Tuning a minibinder against a lipocalin-like protein from Ekhidna

How do you hold on to a surface where greasy side chains sit among charged ones? Burying a nonpolar patch pays, but burying the charge next door costs energy unless the binder supplies a partner to replace the displaced water. That is the problem posed by our target, a lipocalin-like domain-containing protein from Ekhidna. Its site spans loops, strands and helices, mixing hydrophobic residues with several acids and an arginine.

The target sequence: MNKLYQTFLVLLVIGCAAKESPEITGKWYTYAESGDYMELWLGEDKAMSYLSGIDQFLLYDLKRDGKTLDFSLIESRVVDEHNFKLQVNKSSEELFQATFIGDNKVDSLKTYFLINRKTPDIKGSLAENQELMNEMFERLESGSHAGHGH

The starting design, a 73-residue minibinder: MTRKYSDDELIEIARELIEEAKAKGVPIRGLFRYFRRSYSRYPIDKKSFRAQNIFAEEVKKFAKEENFSFLKA

Predicted structure:
């Protein structure tokens, strides 16, 4: 009986450890169902998203709770409230897959692809993050100058 | 080279760009990109956060008047 409990507890710990991904941090990209390019930047306690469809950034508080990333809007030029969660299903060094849980009643699956693993230093206001935002536009412009030669 | 625009001048530019975009059939969700593409017509410092905020406020007012949401619920 005690051996069975110890084996079961070890399996639970191993199972929990096997489900825990490395902390997801850095800059990631995805596409909306519309095909619009999007970026998600994950700092230590803040996040930003870029929505190419509206050419705008949103700034969030980020809380990590196990596999769940919880985003609470701090600042946006386009909306007064926008909160959501990403429940991470699986991850690797180059991508992570998560369930998007927003205010709507239909959850959706999203896959995020790595841009840069380095944890961005995201500040508490859009104004303070202007250098990060400008760097993104320069990166995207540089890709456009590359001309998509295929 | 850039020049300083007053707040009132920036507001007027934003309103003119909104009306121009409407006449061209640009959807409301595309207004911020339309503004970005129009920066070359005005010697505005494109890194000016003050100008960006004034433009964003005018776009937000217009979207509210049109009962438009930039993000789906």
């Amino acid at each position: 009986m005690n051996k069975l409990y110890q084996t079961f507890l070890v399996l639970l710990v191993i199972g929990c450890a096997a489900k825990e991904s490395p902390e997801i941090t850095g800059k990631w990209y995805t596409y909306a169902e519309s095909g619009d390019y999007m970026e998600l930047w994950l700092g230590e306690d803040k996040a930003m998203s870029y929505l190419s469809g509206i050419d705008q950034f949103l700034l969030y508080d980020l809380k990590r709770d196990g596999k769940t990333l919880d985003f609470s809007l701090i600042e946006s030029r386009v909306v007064d409230e926008h909160n959501f969660k990403l429940q991470v299903n699986k991850s690797s060094e180059e991508l992570f897959q998560a369930t998007f849980i927003g205010d709507n009643k239909v959850d959706s699956l999203k896959t995020y692809f790595l841009i840069n693993r380095k944890t961005p230093d995201i500040k508490g206001s859009l104004a303070e993050n202007q250098e990060l935002m400008n760097e993104m536009f320069e990166r995207l412009e540089s890709g456009s100058h590359a001309g998509h030669g295929h | 080279m850039t020049r300083k625009y007053s707040d009132d001048e920036l507001i007027e530019i934003a309103r003119e760009l909104i009306e121009e975009a409407k006449a061209k059939g640009v959807p409301i969700r595309g207004l911020f990109r339309y503004f970005r593409r129009s920066y070359s017509r005005y010697p505005i410092d494109k890194k000016s956060f003050r100008a960006q905020n004034i433009f964003a406020e005018e776009v937000k007012k217009f979207a509210k008047e049109e009962n438009f949401s930039f993000l789906k619920a």

All structures and binding outcomes here are computed, not measured in a lab. In each round, a script edits the best design so far, and the variant is compared with that design. Edits always refer to binder residues.

Round 1 tries R36M+K47M. R36, in the binder's second helix, forms a salt bridge with target D55 and rests on target F137, while the backbone of loop residue K47 hydrogen-bonds to target Q130. Does the pair weaken or strengthen the predicted grip?

Result: It weakens it greatly and is dropped. The variant cannot be placed reliably on the target. Methionine keeps a long chain but has no charge, so the lost salt bridge is a suspect, though the two edits cannot be separated here.

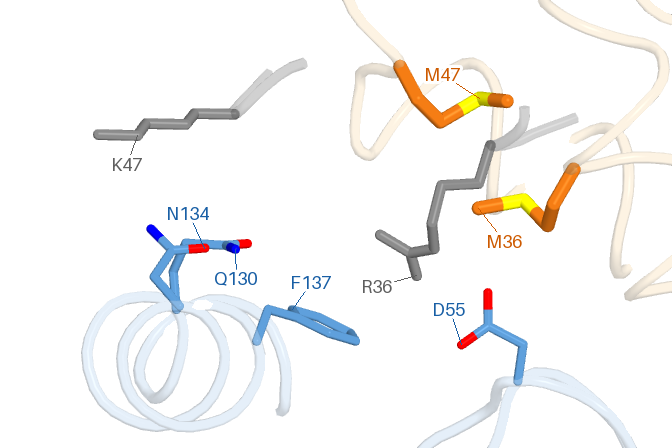
R36M+K47M, with old side chains in gray, new ones in orange, and target D55, Q130, N134 and F137 in blue. Each close-up shows one of several predicted models, with close polar atoms joined by dashes; some don't hold up in repeat predictions, and the text doesn't count them.

Round 2 tries R36E alone, reversing the charge that faces target D55 and F137. Is the predicted binding better, worse or a tie?

Result: Far worse, so R36 stays. No dependable binding geometry emerges. An acid facing target D55 would turn attraction into repulsion, which suggests that this position needs its positive charge.

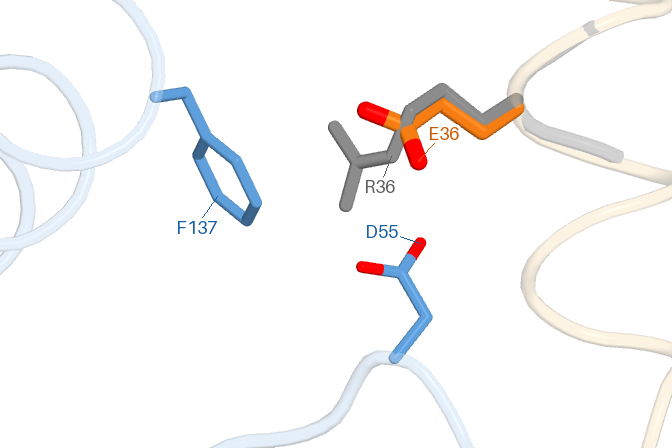
R36E, laid onto the earlier design's pose, with target D55 and F137.

Round 3 tries R33E. This second-helix arginine hydrogen-bonds to the backbone of target S52. Does the edit hurt or help modelled binding?

Result: It hurts, and R33 is kept. The variant's placement is uncertain. Glutamate cannot donate hydrogen bonds as arginine does, and it is probably unwelcome near the target's acids.

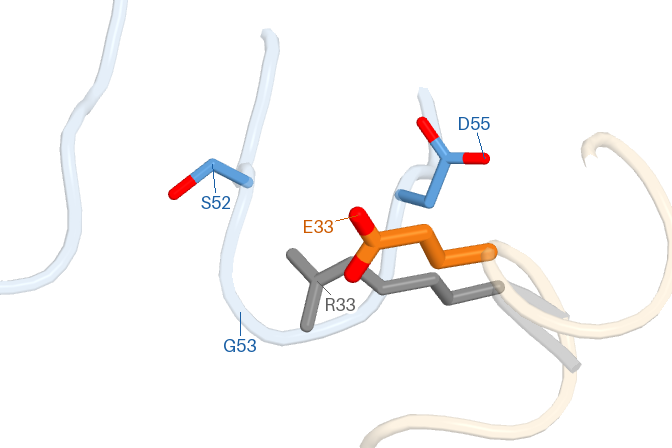
R33E with target S52, G53 and D55.

Round 4 tries L71M in the binder's tail loop, where leucine lies against target V79 and H82. How does it look for predicted binding?

Result: Unremarkable, with binding about the same, so it is not adopted. Methionine keeps both contacts and reaches target L51 and L58, while binder K60 settles against target R77. Touching more residues does not guarantee an improvement.

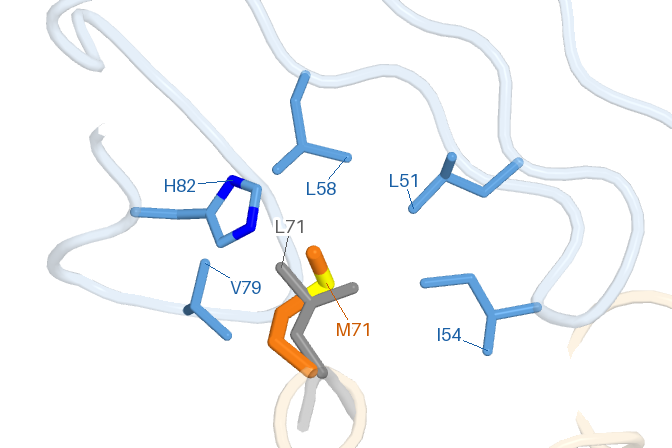
L71M with target L51, I54, L58, V79 and H82.

Round 5 tries F32Y, adding a hydroxyl to a second-helix ring that sits against target Q56 and V78. Is the grip expected to weaken or strengthen?

Result: It weakens, and F32 stays. There is no trustworthy pose to inspect, but the hydroxyl may crowd the site or end up buried without a hydrogen-bond partner.

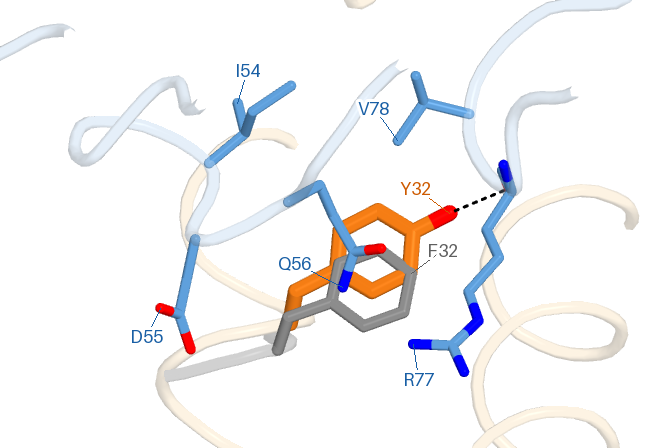
F32Y with target I54, D55, Q56, R77 and V78.

Round 6 tries E65K+L71S. E65, in the third helix, has no stable contact with the target, and L71 touches target V79 and H82. Does the prediction come out better, worse or tied?

Result: Better, and both edits enter the best design so far. S71 hydrogen-bonds to the backbone of target D80 and E81, while K65 finds no steady partner. Binder R33 gains a salt bridge with target D36, and binder K47 trades its bond to target Q130 for contact with N134 and a salt bridge with E138. Serine may suit the target loop's exposed backbone, and lysine the site's overall acidity, but neither is tested alone.

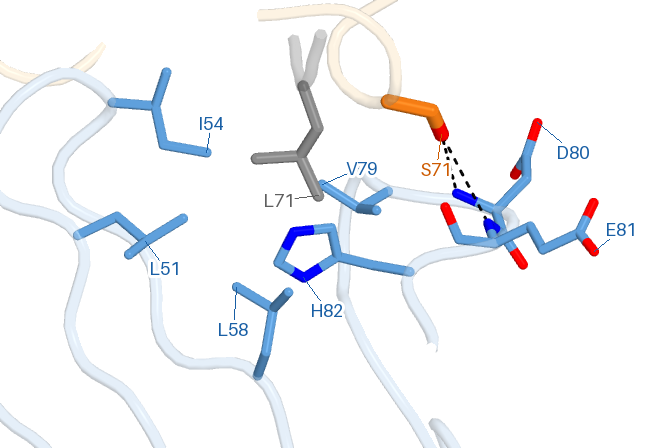
L71S with nearby target residues, including V79, D80, E81 and H82.

Round 7 tries F49H+N53E in the third helix. F49 lies against target R77, L126, A127, Q130 and M133, and N53 hydrogen-bonds to that same R77. Does the pair hurt or help computed binding?

Result: It helps, and both edits are carried forward. H49 hydrogen-bonds to target R77 while staying against L126, A127 and Q130, and E53 only grazes that arginine. The backbone of binder K47 gains a bond to target N134, but binder R33, Q52 and S71 lose their links to target D36, R77 and E81, respectively. A polar ring and a nearby acid plausibly make better company for the target's arginine, though their shares are unknown.

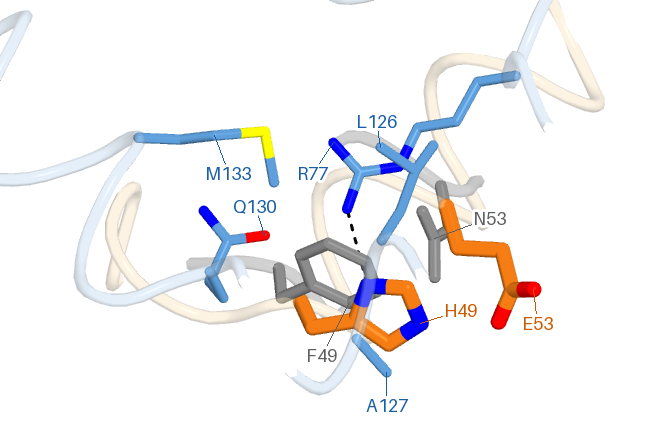
F49H+N53E with target R77, L126, A127, Q130 and M133.

Round 8 tries F32L+K47S. F32 touches target Q56 and V78, while K47 engages target N134 and pairs with E138. What is the predicted outlook for binding?

Result: Essentially unchanged, and neither edit is kept. L32 retains only target Q56, and S47 just brushes target Q130 and N134. Binder R33, H49 and Q52 gain polar links to target D36, Q130 and R77, respectively, which may offset the losses.

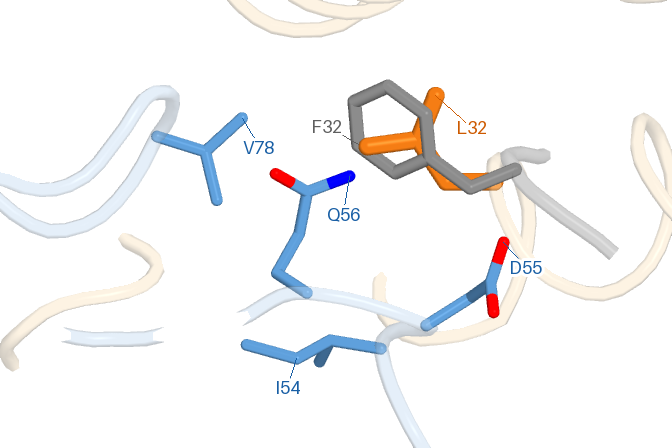
F32L with target I54, D55, Q56 and V78.

Round 9 tries K72Q, at a tail position with no lasting target contact. Does it loosen or tighten the modelled grip?

Result: Neither, and K72 stays. Glutamine also finds no steady partner, so this side chain probably contributes little.

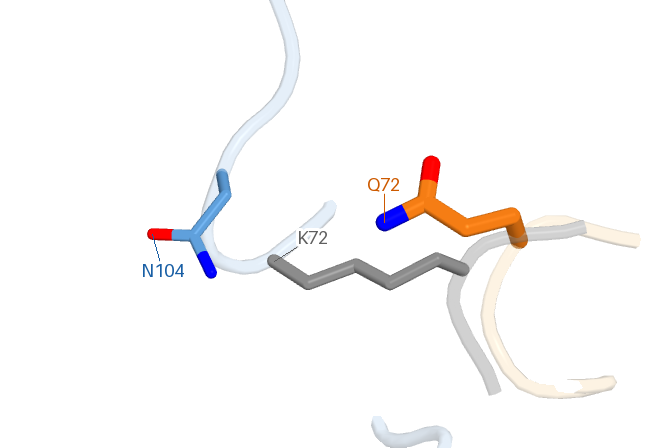
K72Q with target N104.

Round 10 tries K47F+H49Q. K47 holds target N134 and E138, while H49 hydrogen-bonds to target R77 and rests on L126, A127 and Q130. Better, worse or a tie for predicted binding?

Result: Far worse, and the pair is discarded. F47 lies against target Q130 and N134 but cannot form a salt bridge. Q49 keeps the bond to target R77, yet its packing shrinks to A127. Since the K47 salt bridge disappears in round 8 without a net penalty, the lost histidine ring or the bulky phenylalanine may matter more here.

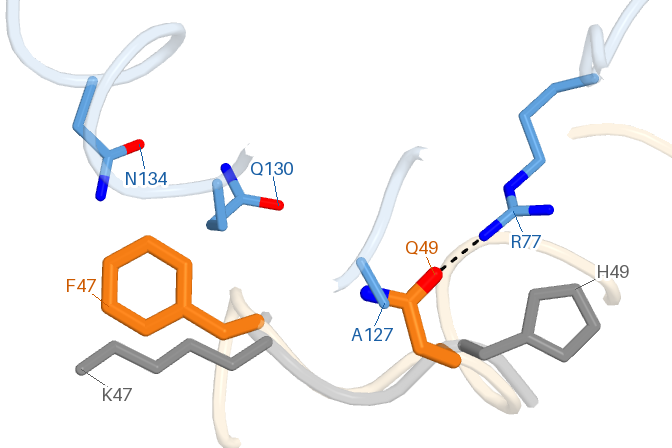
K47F+H49Q, with the old binder laid onto the new pose, beside target R77, A127, Q130 and N134.

Round 11 tries F70L. This tail-loop ring nestles against target I54 and V78. Is the edit expected to hurt or help binding?

Result: It hurts badly, so F70 stays. Leucine only skims target I54, V78 and V79, and binder S71 loses its bond to target D80. A new salt bridge from binder R36 to target E141 does not make up the difference. The larger ring probably both covers the hydrophobic patch and positions the tail.

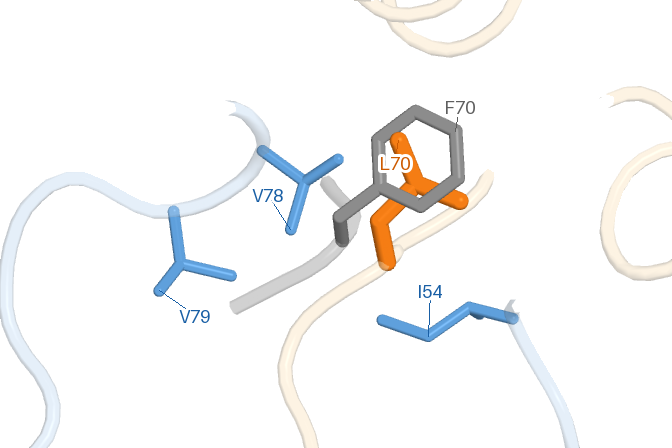
F70L with target I54, V78 and V79.

Round 12 tries R29Q+K60R. R29, in the second helix, pairs with target D36 and touches I54, while K60, in the third, currently rests on target V78. How does modelled binding fare?

Result: About the same, so the pair is not adopted. Q29 makes only glancing contact with target G53 and I54, while R60 keeps target V78 and hydrogen-bonds to the backbone of R77. Either a loss and a gain cancel, or neither matters much.

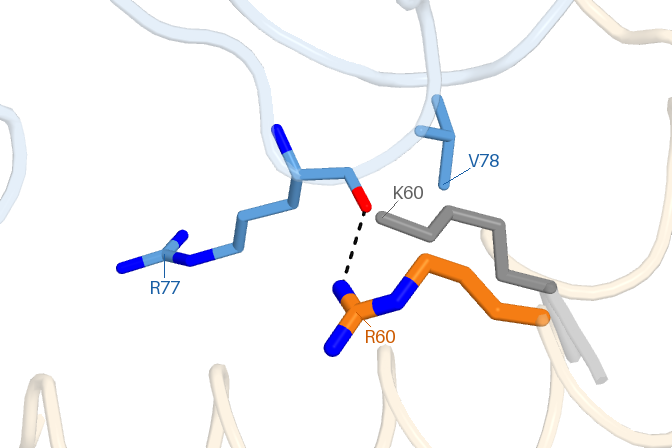
K60R with target R77 and V78.

Round 13 tries A51V, at a third-helix position with no persistent target contact. Does it weaken or strengthen the predicted grip?

Result: It strengthens it, and V51 joins the best design so far. Valine makes no steady contact either, but its neighbours gain hydrogen bonds: binder H49 to target Q130, and binder Q52 to target R77 and Q130. The effect appears indirect, perhaps because the larger side chain adjusts how the helix sits.

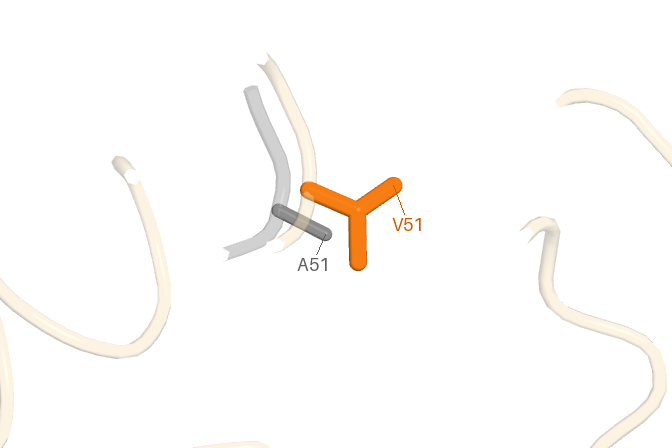
A51V, with no target residue close enough to be drawn.

Round 14 tries R33E+E53L. R33 bonds to the backbone of target S52. E53 now lies against target R77 and forms a salt bridge with it, although the like-charged target E75 is close. Is the computed verdict better, worse or a tie?

Result: Far worse, and both edits are dropped. E33 scarcely reaches target D55, and L53 only grazes target R77. Binder H49 and Q52 lose bonds to target Q130 and N134, respectively. R33E is already unfavourable alone, and removing the E53 salt bridge may add to the damage.

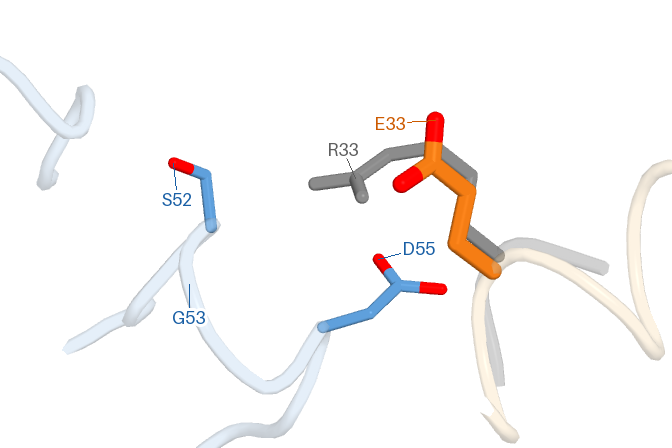
R33E beside target S52, G53 and D55.

Round 15 tries R29H+K46F. At this stage R29 rests only on target I54, and loop residue K46 lightly brushes target E141. Does the pair hurt or help predicted binding?

Result: It hurts severely and is rejected. The variant has no reliable placement, and the modest old contacts do not explain so large a fall. Removing two positive charges near an acidic surface is one possible cause.

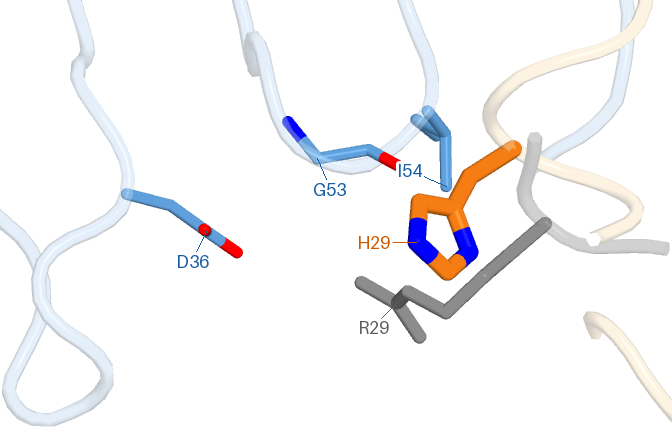
R29H, laid onto the earlier design's pose, with target D36, G53 and I54.

Round 16 tries S40G+Q52S. S40, in the second helix, has no regular target partner, whereas Q52, in the third, hydrogen-bonds to target R77, Q130 and N134. How does this look for computed binding?

Result: Little changed, and the edits are left behind. G40 makes no stable contact, S52 simply leans on target R77, and binder H49 loses its bond to target Q130. These hydrogen bonds seem more dispensable than they look, which cautions against crediting them for the gain from A51V.

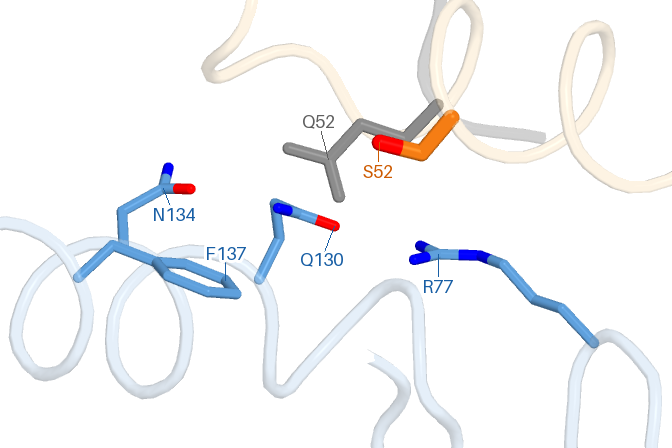
Q52S with target R77, Q130, N134 and F137.

Round 17 tries R29W+R36Y. R29 touches target I54, and R36 pairs with target D55 while lying on F137. Is the modelled grip weaker or stronger?

Result: Much weaker, so both arginines stay. W29 hardly meets target G53 and I54, and Y36 touches and hydrogen-bonds to target E141. Binder R33 takes over the salt bridge with target D55, while binder Q52 loses its bond to target N134. Losing R36 is the likely problem, given round 2, though tryptophan may contribute.

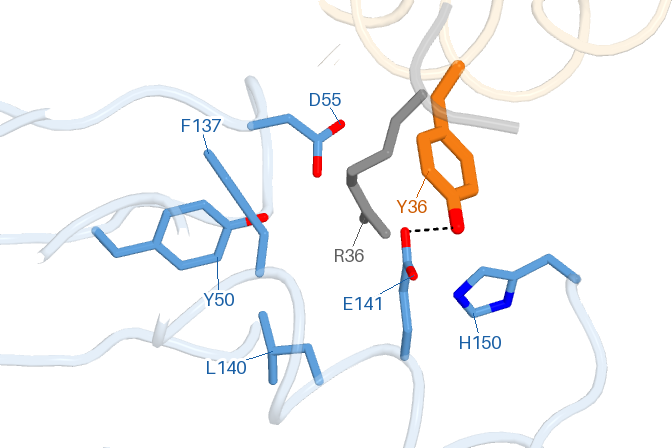
R36Y with nearby target residues, including D55, F137, L140 and E141.

Round 18 tries R37N, replacing a second-helix arginine that has no consistent target contact. Is predicted binding better, worse or tied?

Result: Tied, and R37 stays. N37 also lacks a steady partner. Binder R29 gains contact with target G53, while binder H49 loses its bond to target Q130 and binder Q52 its bonds to target R77 and Q130. Apparently not every positive charge on this helix matters.

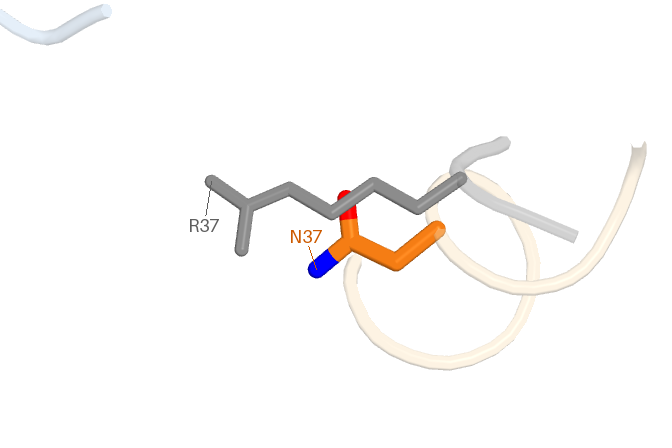
R37N, with no target residue near enough to show.

The best design overall carries F49H+A51V+N53E+E65K+L71S. It is predicted to bind far better than the start, and its interface is modelled with confidence.

Its sequence: MTRKYSDDELIEIARELIEEAKAKGVPIRGLFRYFRRSYSRYPIDKKSHRVQEIFAEEVKKFAKKENFSFSKA

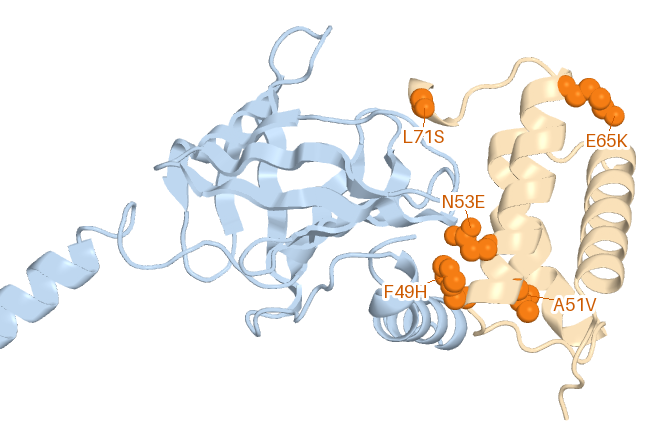
The whole final complex, with the target in pale blue, the binder in pale orange and side chains that differ from the start as orange spheres.

So what does this target want? On the binder's second helix, the predictions favour arginine at 36, meeting target D55 and F137, and arginine at 33, bonding to the backbone of target S52. They also favour nonpolar cover for target I54 and V78, with phenylalanine at binder position 70. Position 32 suits phenylalanine too, although leucine is tolerated alongside K47S.

Around target R77, the favoured combination is a hydrogen-bonding ring, binder H49, and an acid, binder E53, with V51 helping indirectly. In the tail, a small polar S71 reaches the backbone of target D80 and is favoured together with K65. Binder positions 37, 40, 52 and 72 look forgiving of the edits tried.

The predictions argue against acids at binder positions 33 and 36, tyrosine at 32 and leucine at 70. They also disfavour every paired edit that puts an aromatic ring in place of an interface arginine or lysine. What they favour is positive charge aimed at the target's acids, rings on its hydrophobic patch, and polar partners around its arginine.